# Mutating a nanobody against a Mesonia YbaB/EbfC protein

The nanobody covered a largely hydrophobic surface of a YbaB/EbfC family nucleoid-associated protein from Mesonia, made up of a strand, nearby helical residues and the C-terminal segment. All structures and outcomes here were predicted by computation, and none was tested in an experiment.

Target sequence: MFGDMMNKLQETQKKVEETKERLKNVSLQESTTDDLLKITISAAREIKHIEIADELLEDKEQLEDYLILTLNKAIQKANDMHEAEIAAVAKEGMPNIPGMDMFK

Starting nanobody (VHH): EVQLVESGGGLVQAGESLRLSCAASGSVSLDEWVGWYRQPPGKQREGVAAIWDGGWLIYAESVKGRFAISKANAKNTVYLQMNSLRPEDTAVYYCKVDDEGEEYWGQGTQVTVSS

In silico complex, binder last:
């Protein structure tokens, strides 16, 4: 049954690559509690949008602190989602996101 | 009893915009999964956009950049803003909510985009 095992490996690799592409269309907005800074990041771990309130522009040090905190939080959440979805597809052949393949 | 009521559909010209609404009644929560799906004429139902688990979003590639999903928790309502509509967006649009292991669907609203 070595041929059957090789076919399953190839199918899994294909599903993993397809899932990576679909994760580009999965995103999260991370914001500070006062909504002065909002970061949008994809589950492919790409920053898509940064929204900065005008009042935050008046305080460079606060802006820099907010960016560090919010970007790191967004990056961690995106990486966790990315790794969890890839692992689910690799181990179980299906993503955790319900009906992800319906979103073409 | 849980009801999902879609509204905002209609006939529009290509390039125009529509905003769909889905009002959820009963004791259903929009916090787990809420999304918009569509069934084009003669085709299978497909996903359009969804929000889940603290604000994760997914869009179909064909609508990314043109459509925006949002929700107003105070109104227990989810919206789909549809910009730059194309004839291929013609479909019956449905909202779906997953809550506590149950799946709820609305009755659908027709969107027709003419060239």
């Amino acid at each position: 049954m070595f041929g059957d095992m090789m076919n399953k490996l190839q199918e899994t690799q294909k599903k993993v690559e397809e899932t990576k592409e679909r994760l580009k269309n999965v995103s999260l907005q991370e914001s500070t509690t006062d909504d002065l800074l909002k970061i949008t990041i994809s589950a492919a771990r790409e920053i898509k949008h940064i929204e900065i309130a005008d009042e935050l522009l008046e305080d460079k040090e606060q802006l820099e602190d907010y960016l560090i905190l919010t970007l790191n939080k967004a990056i961690q959440k995106a990486n966790d989602m990315h790794e969890a979805e890839i692992a689910a597809v690799a181990k179980e052949g299906m993503p955790n996101i319900p009906g992800m393949d319906m979103f073409k | 009893e849980v009801q999902l009521v879609e509204s905002g559909g209609g006939l529009v010209q290509a390039g125009e915009s529509l905003r769909l609404s889905c009002a959820a009644s009963g004791s259903v929560s929009l916090d787990e999964w809420v999304g918009w799906y569509r069934q084009p004429p003669g085709k299978q139902r497909e996903g359009v956009a969804a929000i889940w688990d603290g604000g994760w979003l997914i869009y179909a590639e064909s609508v990314k950049g043109r459509f925006a999903i949002s929700k107003a928790n105070a109104k227990n309502t989810v919206y789909l803003q549809m910009n730059s509509l194309r004839p291929e967006d013609t479909a019956v649009y449905y909202c779906k909510v997953d809550d506590e292991g149950e799946e709820y669907w609305g009755q659908g609203t027709q969107v027709t985009v003419s060239s």

Numbering is sequential along each chain and follows no antibody scheme. Each variant was made from the running best and compared with it. Mutated residues are always the binder's.

## G54L + G55I

In CDR2, Gly54 grazed target Leu28, and Gly55 grazed target Ser27 and Leu28. In summary, G54L + G55I was predicted to be a large setback. The variant could not be placed reliably on the target. Two bulky side chains may have distorted a turn that relied on glycine's flexibility.

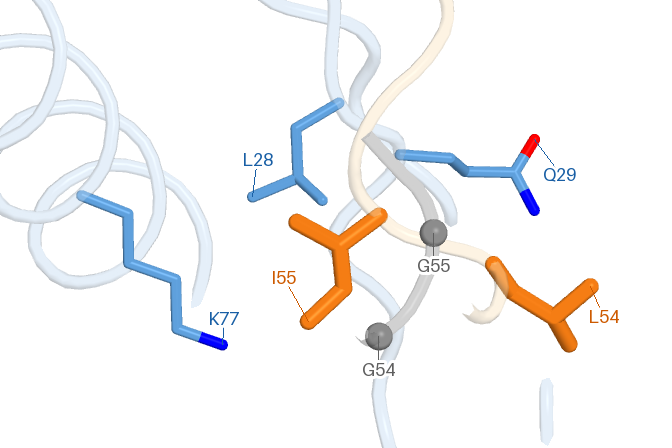
G54L + G55I laid onto the earlier pose near target Leu28, Gln29 and Lys77, with old side chains gray, new ones orange and target residues blue. Each close-up shows one of several predicted models, with close polar atoms joined by dashes; the text goes by what most predictions agree on, which may be fewer bonds.

## W33F + L57F

Trp33 in CDR1 packed against target Ile97, Pro98 and Phe103, while Leu57 in CDR2 shared a backbone hydrogen bond with target Ser27. What W33F + L57F did was boost predicted binding, and it became the running best.

Phe33 retained only target Ile97. Phe57 kept the hydrogen bond and added packing against target Ser27 and Leu28. Its flat ring may have covered the strand better, offsetting hydrogen bonds lost by binder Tyr59 and Glu61, although neither mutation was tried alone.

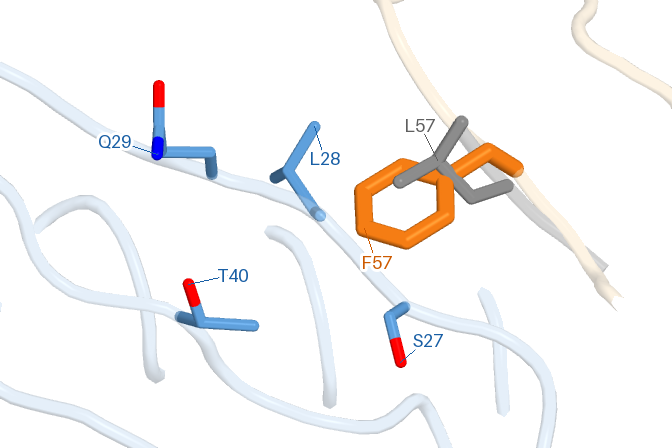
L57F beside target Ser27, Leu28, Gln29 and Thr40.

## F57N + I58D

Phe57 lay on target Ser27 and Leu28, and its neighbor Ile58 touched target Asn25, Val26, Met100 and Phe103. The prediction was that F57N + I58D severely impaired binding.

Asn57 kept only the backbone bond, and Asp58 remained against target Asn25, Val26 and Phe103. Burying a carboxylate beside hydrophobic side chains was probably costly.

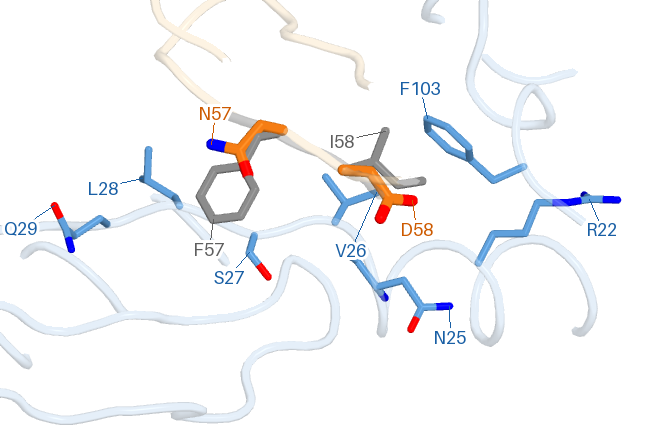
F57N + I58D with target Asn25, Val26, Ser27, Leu28 and Phe103.

## F57M + Y59N

Phe57 covered target Ser27 and Leu28, whereas Tyr59 in CDR2 only brushed target Asn25. This variant was classed as reducing predicted affinity.

Met57 held the backbone bond and target Leu28 but stopped packing against Ser27. Asn59 skimmed target Asn25 and Phe103. A flexible chain may have covered the strand less well than a ring.

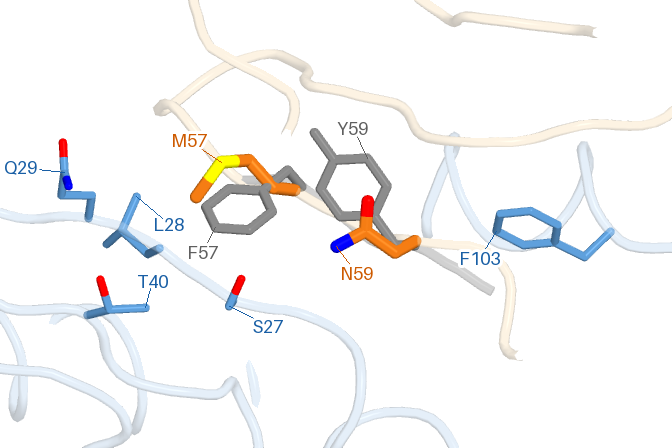
F57M + Y59N near target Ser27, Leu28 and Phe103.

## F33L + G55D

Phe33 rested on target Ile97, and Gly55 lightly touched target Ser27 and Leu28. The computed result for F33L + G55D was a major setback. No dependable pose emerged, so contacts could not explain it. Losing the ring or placing a charge near target Leu28 could each have contributed.

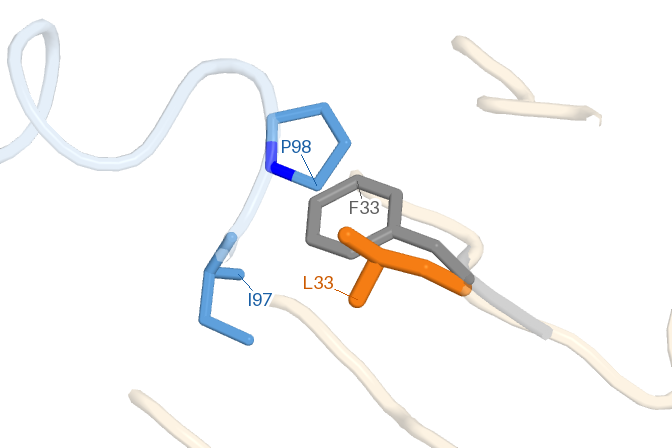
F33L laid onto the earlier pose beside target Ile97 and Pro98.

## F33M + K96Y

Phe33 contacted target Ile97, and Lys96 in CDR3 just reached Pro98 and Gly99 in the same target loop. What F33M + K96Y did, basically, was reduce predicted binding.

Met33 shifted to target Pro98, while Tyr96 stayed peripheral. Binder Tyr37 gained a hydrogen bond to the backbone of target Gly99, and binder Trp105 replaced Arg45 against target Met102. These exchanges offered no clear cause.

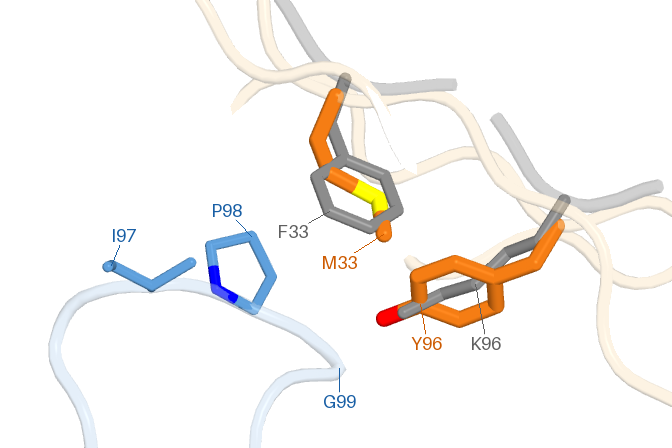
F33M + K96Y with target Ile97, Pro98 and Gly99.

## F57S + D98S

Phe57 packed against target Ser27 and Leu28, and Asp98 in CDR3 against target Pro98. As modelled, F57S + D98S greatly impaired binding, leaving no reliable placement. The small serines may have removed support from both the target's strand and its loop.

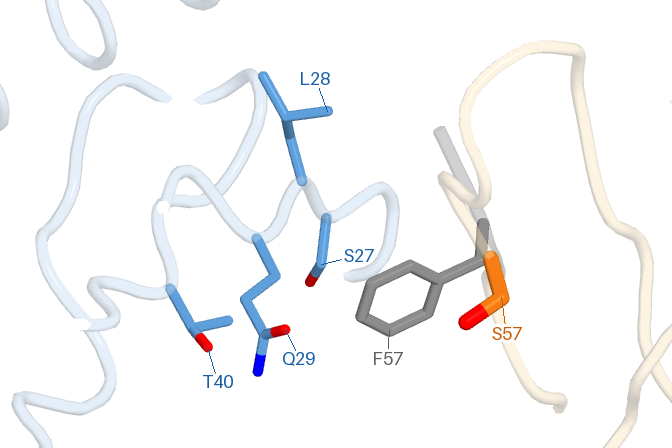
F57S laid onto the earlier pose near target Ser27, Leu28 and Gln29.

## A50S + Y59F

Ala50 in CDR2 sat against target Phe103, and Tyr59 grazed target Asn25. The prediction classed A50S + Y59F as affinity-reducing.

Ser50 met target Met102 instead, Phe59 hardly reached target Phe103, and binder Tyr37 lost its contact with that ring. A hydroxyl at position 50 may have suited this nonpolar patch poorly.

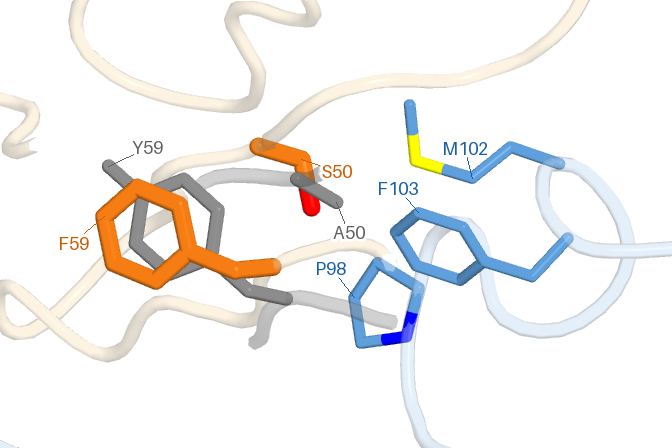
A50S + Y59F near target Pro98, Met102 and Phe103.

## W56L + F57Y

Trp56 in CDR2 reached widely across the target, touching Val26, Ser27 and Leu28 on the strand, Ala43 in a loop, and Lys77, Ala78 and Met81 on a helix. Phe57 lay alongside on the strand. W56L + F57Y amounted to a large predicted setback, with no trustworthy pose. Leucine was probably too small to span the surface that tryptophan had covered.

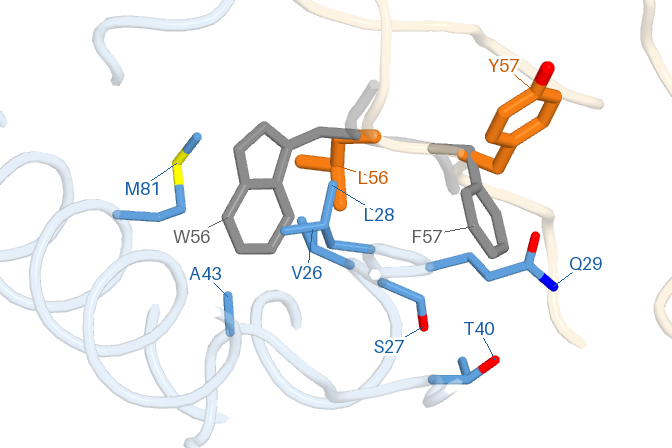
W56L + F57Y laid onto the earlier pose among target Val26, Ser27, Leu28, Ala43 and Met81.

## F33M + F57Y

Phe33 touched target Ile97, and Phe57 touched target Ser27 and Leu28. F33M + F57Y left predicted binding about as it was, and the running best stayed unchanged.

Met33 moved to target Pro98, and Tyr57 reproduced the phenylalanine's contacts, suggesting that either ring fitted. Unless the mutations offset each other, this also pointed to K96Y and W56L as the likelier causes of their pairs' losses.

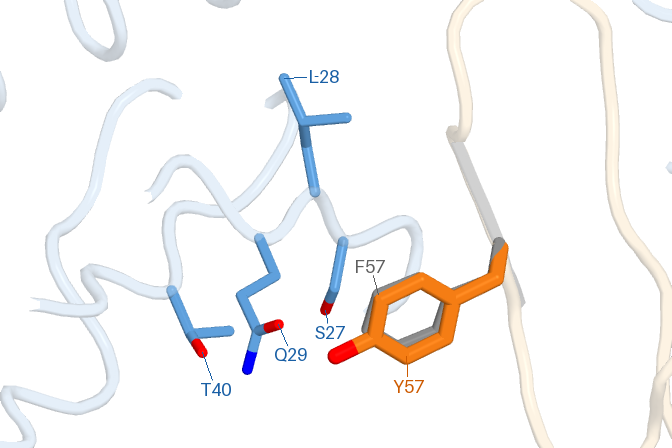
F57Y beside target Ser27, Leu28, Gln29 and Thr40.

## G54Y + F57L

Gly54 made glancing contact with target Leu28, and Phe57 rested on that residue and target Ser27. G54Y + F57L was expected to impair binding sharply.

Tyr54 found no steady partner, and Leu57 kept only the backbone bond. The variant gave up strand packing and may also have strained the turn, as suspected for the earlier replacement of Gly54.

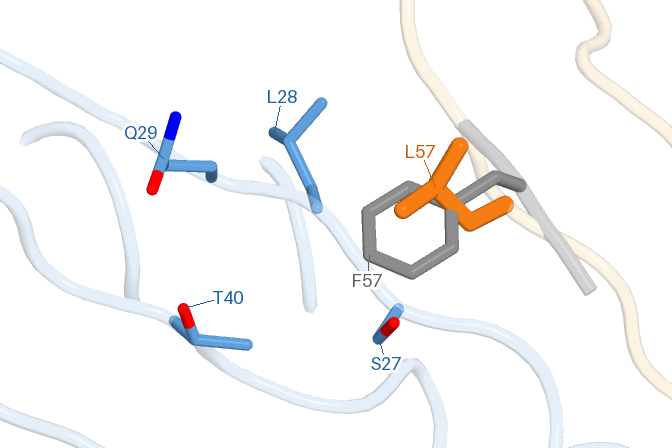
F57L with target Ser27, Leu28, Gln29 and Thr40.

## G55Q + K96R

Gly55 skimmed target Ser27 and Leu28, as Lys96 did target Pro98 and Gly99. G55Q + K96R was classed as enhancing predicted affinity and became the running best, with W33F + L57F retained.

Gln55 packed against target Leu28, while Arg96 remained marginal. Binder Trp52 traded target Val26 and Met100 for Asn96 and Pro98, and binder Ile58 gained target Ile97. Glutamine's methylenes may have supplied packing without the branching of isoleucine or the charge of aspartate, though its effect was not separated from arginine's.

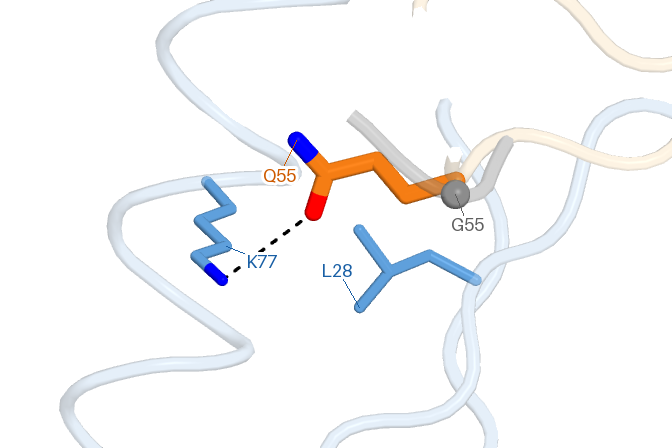
G55Q near target Leu28 and Lys77.

## I58K + R96K

Ile58 now sat among target Val26, Ile97 and Phe103, and Arg96 brushed target Pro98 and Gly99. The predicted outcome for I58K + R96K was a large setback.

Lys58 touched target Met100 and Phe103 but lost Val26 and Ile97, and Lys96 only grazed target Gly99. Together with the aspartate variant, this suggested that the site around position 58 disfavored either charge.

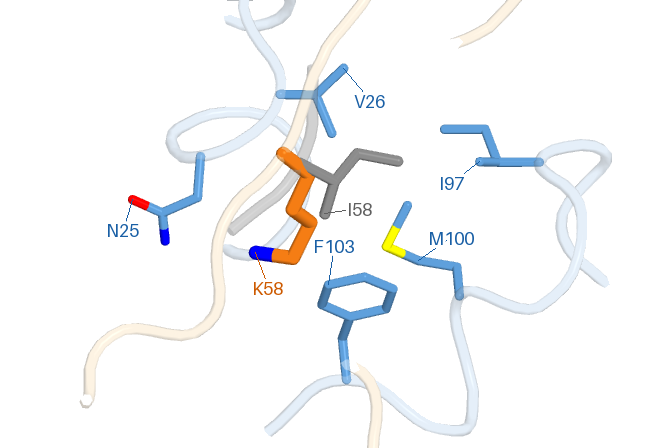
I58K among target Val26, Ile97, Met100 and Phe103.

## W56Y + F57L

Trp56 bridged the target's strand and helix, while Phe57 in this running best showed just its backbone bond to target Ser27. What W56Y + F57L did was cut predicted binding steeply.

Tyr56 kept target Val26, Leu28 and Met81 but lost Ser27, Ala43, Lys77 and Ala78. Leu57 preserved the backbone bond. A single aromatic ring at position 56 apparently lacked the reach of tryptophan's two.

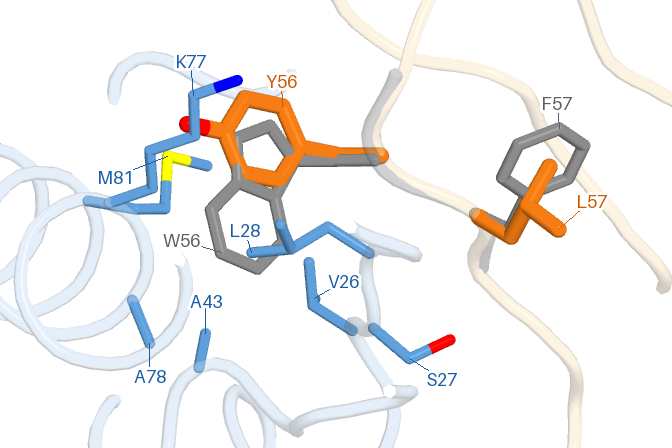
W56Y + F57L with target Val26, Leu28, Ala43, Lys77, Ala78 and Met81.

## W56T + E100G

Trp56 spanned the target from Val26 and Leu28 to Lys77 and Met81, whereas Glu100 in CDR3 had no stable target contact. W56T + E100G was predicted to impair binding heavily.

Thr56 reached only target Leu28 and Met81, and Gly100 stayed out of contact. New backbone bonds, from binder Gln55 to target Gln29 and binder Tyr59 to target Asn25, seemingly could not replace the lost packing.

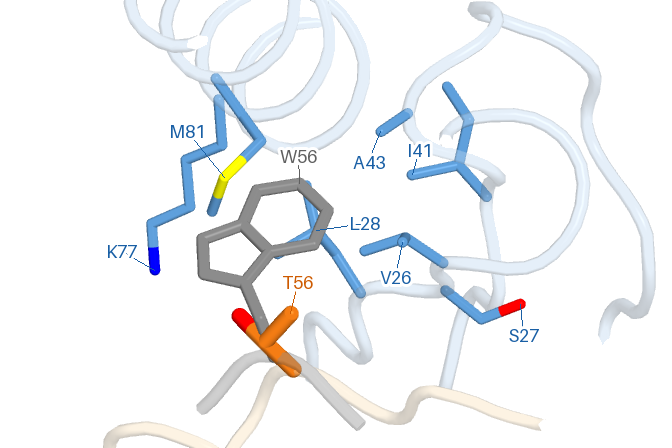
W56T near target Val26, Leu28, Ala43, Lys77 and Met81.

## F57M + I58V

Phe57 was hydrogen-bonded to the backbone of target Ser27, and Ile58 contacted target Val26, Ile97 and Phe103. The computed classification for F57M + I58V was affinity-reducing.

Met57 kept the bond, but Val58 lost target Ile97, and binder Gln55 lost target Leu28. Valine, one carbon smaller, may have underfilled the hydrophobic site.

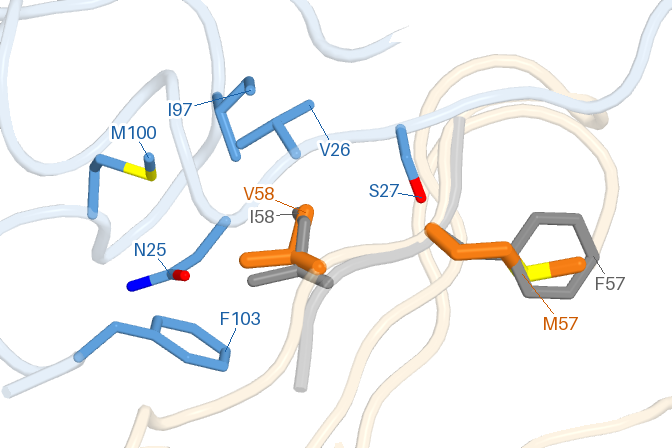
F57M + I58V with target Val26, Ser27, Ile97 and Phe103.

## W33F + G55Q + L57F + K96R

The best design overall carried these four mutations. It had a confidently modelled interface and was predicted to bind better than the starting nanobody.

Final sequence: EVQLVESGGGLVQAGESLRLSCAASGSVSLDEFVGWYRQPPGKQREGVAAIWDGQWFIYAESVKGRFAISKANAKNTVYLQMNSLRPEDTAVYYCRVDDEGEEYWGQGTQVTVSS

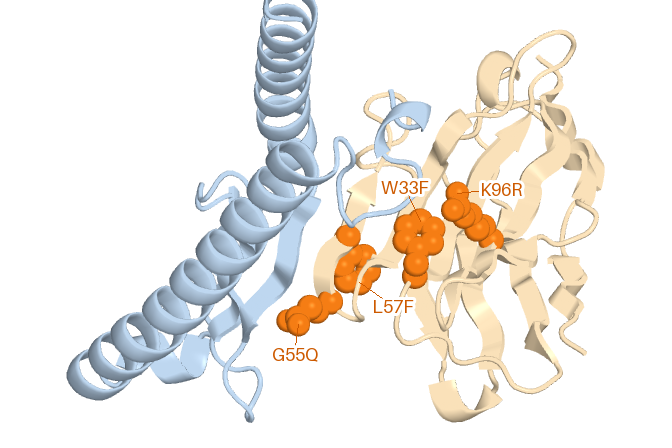
The whole final complex, with the target pale blue, the binder pale orange and side chains that differ from the start as orange spheres.

The predictions favored a binder whose CDR2 carried the interface with hydrophobic side chains. Tryptophan was preferred at position 56, bridging the target's strand and helix, and isoleucine at 58, against target Val26, Ile97 and Phe103. Position 57 did best with phenylalanine or tyrosine, its backbone bonded to target Ser27. The favored turn kept Gly54 and placed Gln55 against target Leu28.

On the target's C-terminal segment, binder Phe33, Trp52 and Asp98 met target Pro98, and framework Tyr37, Arg45 and Gly47 held target Met102. Trp52 and those framework residues were never varied. Methionine appeared tolerable at binder position 33, and Arg96 was carried forward without a demonstrated role.

The predictions argued against smaller residues at binder position 56, a charge at 58, small polar residues at 57 and bulk at 54, and less firmly against isoleucine or aspartate at 55 and serine at 50. Because every variant paired two mutations, each of these preferences remained an inference.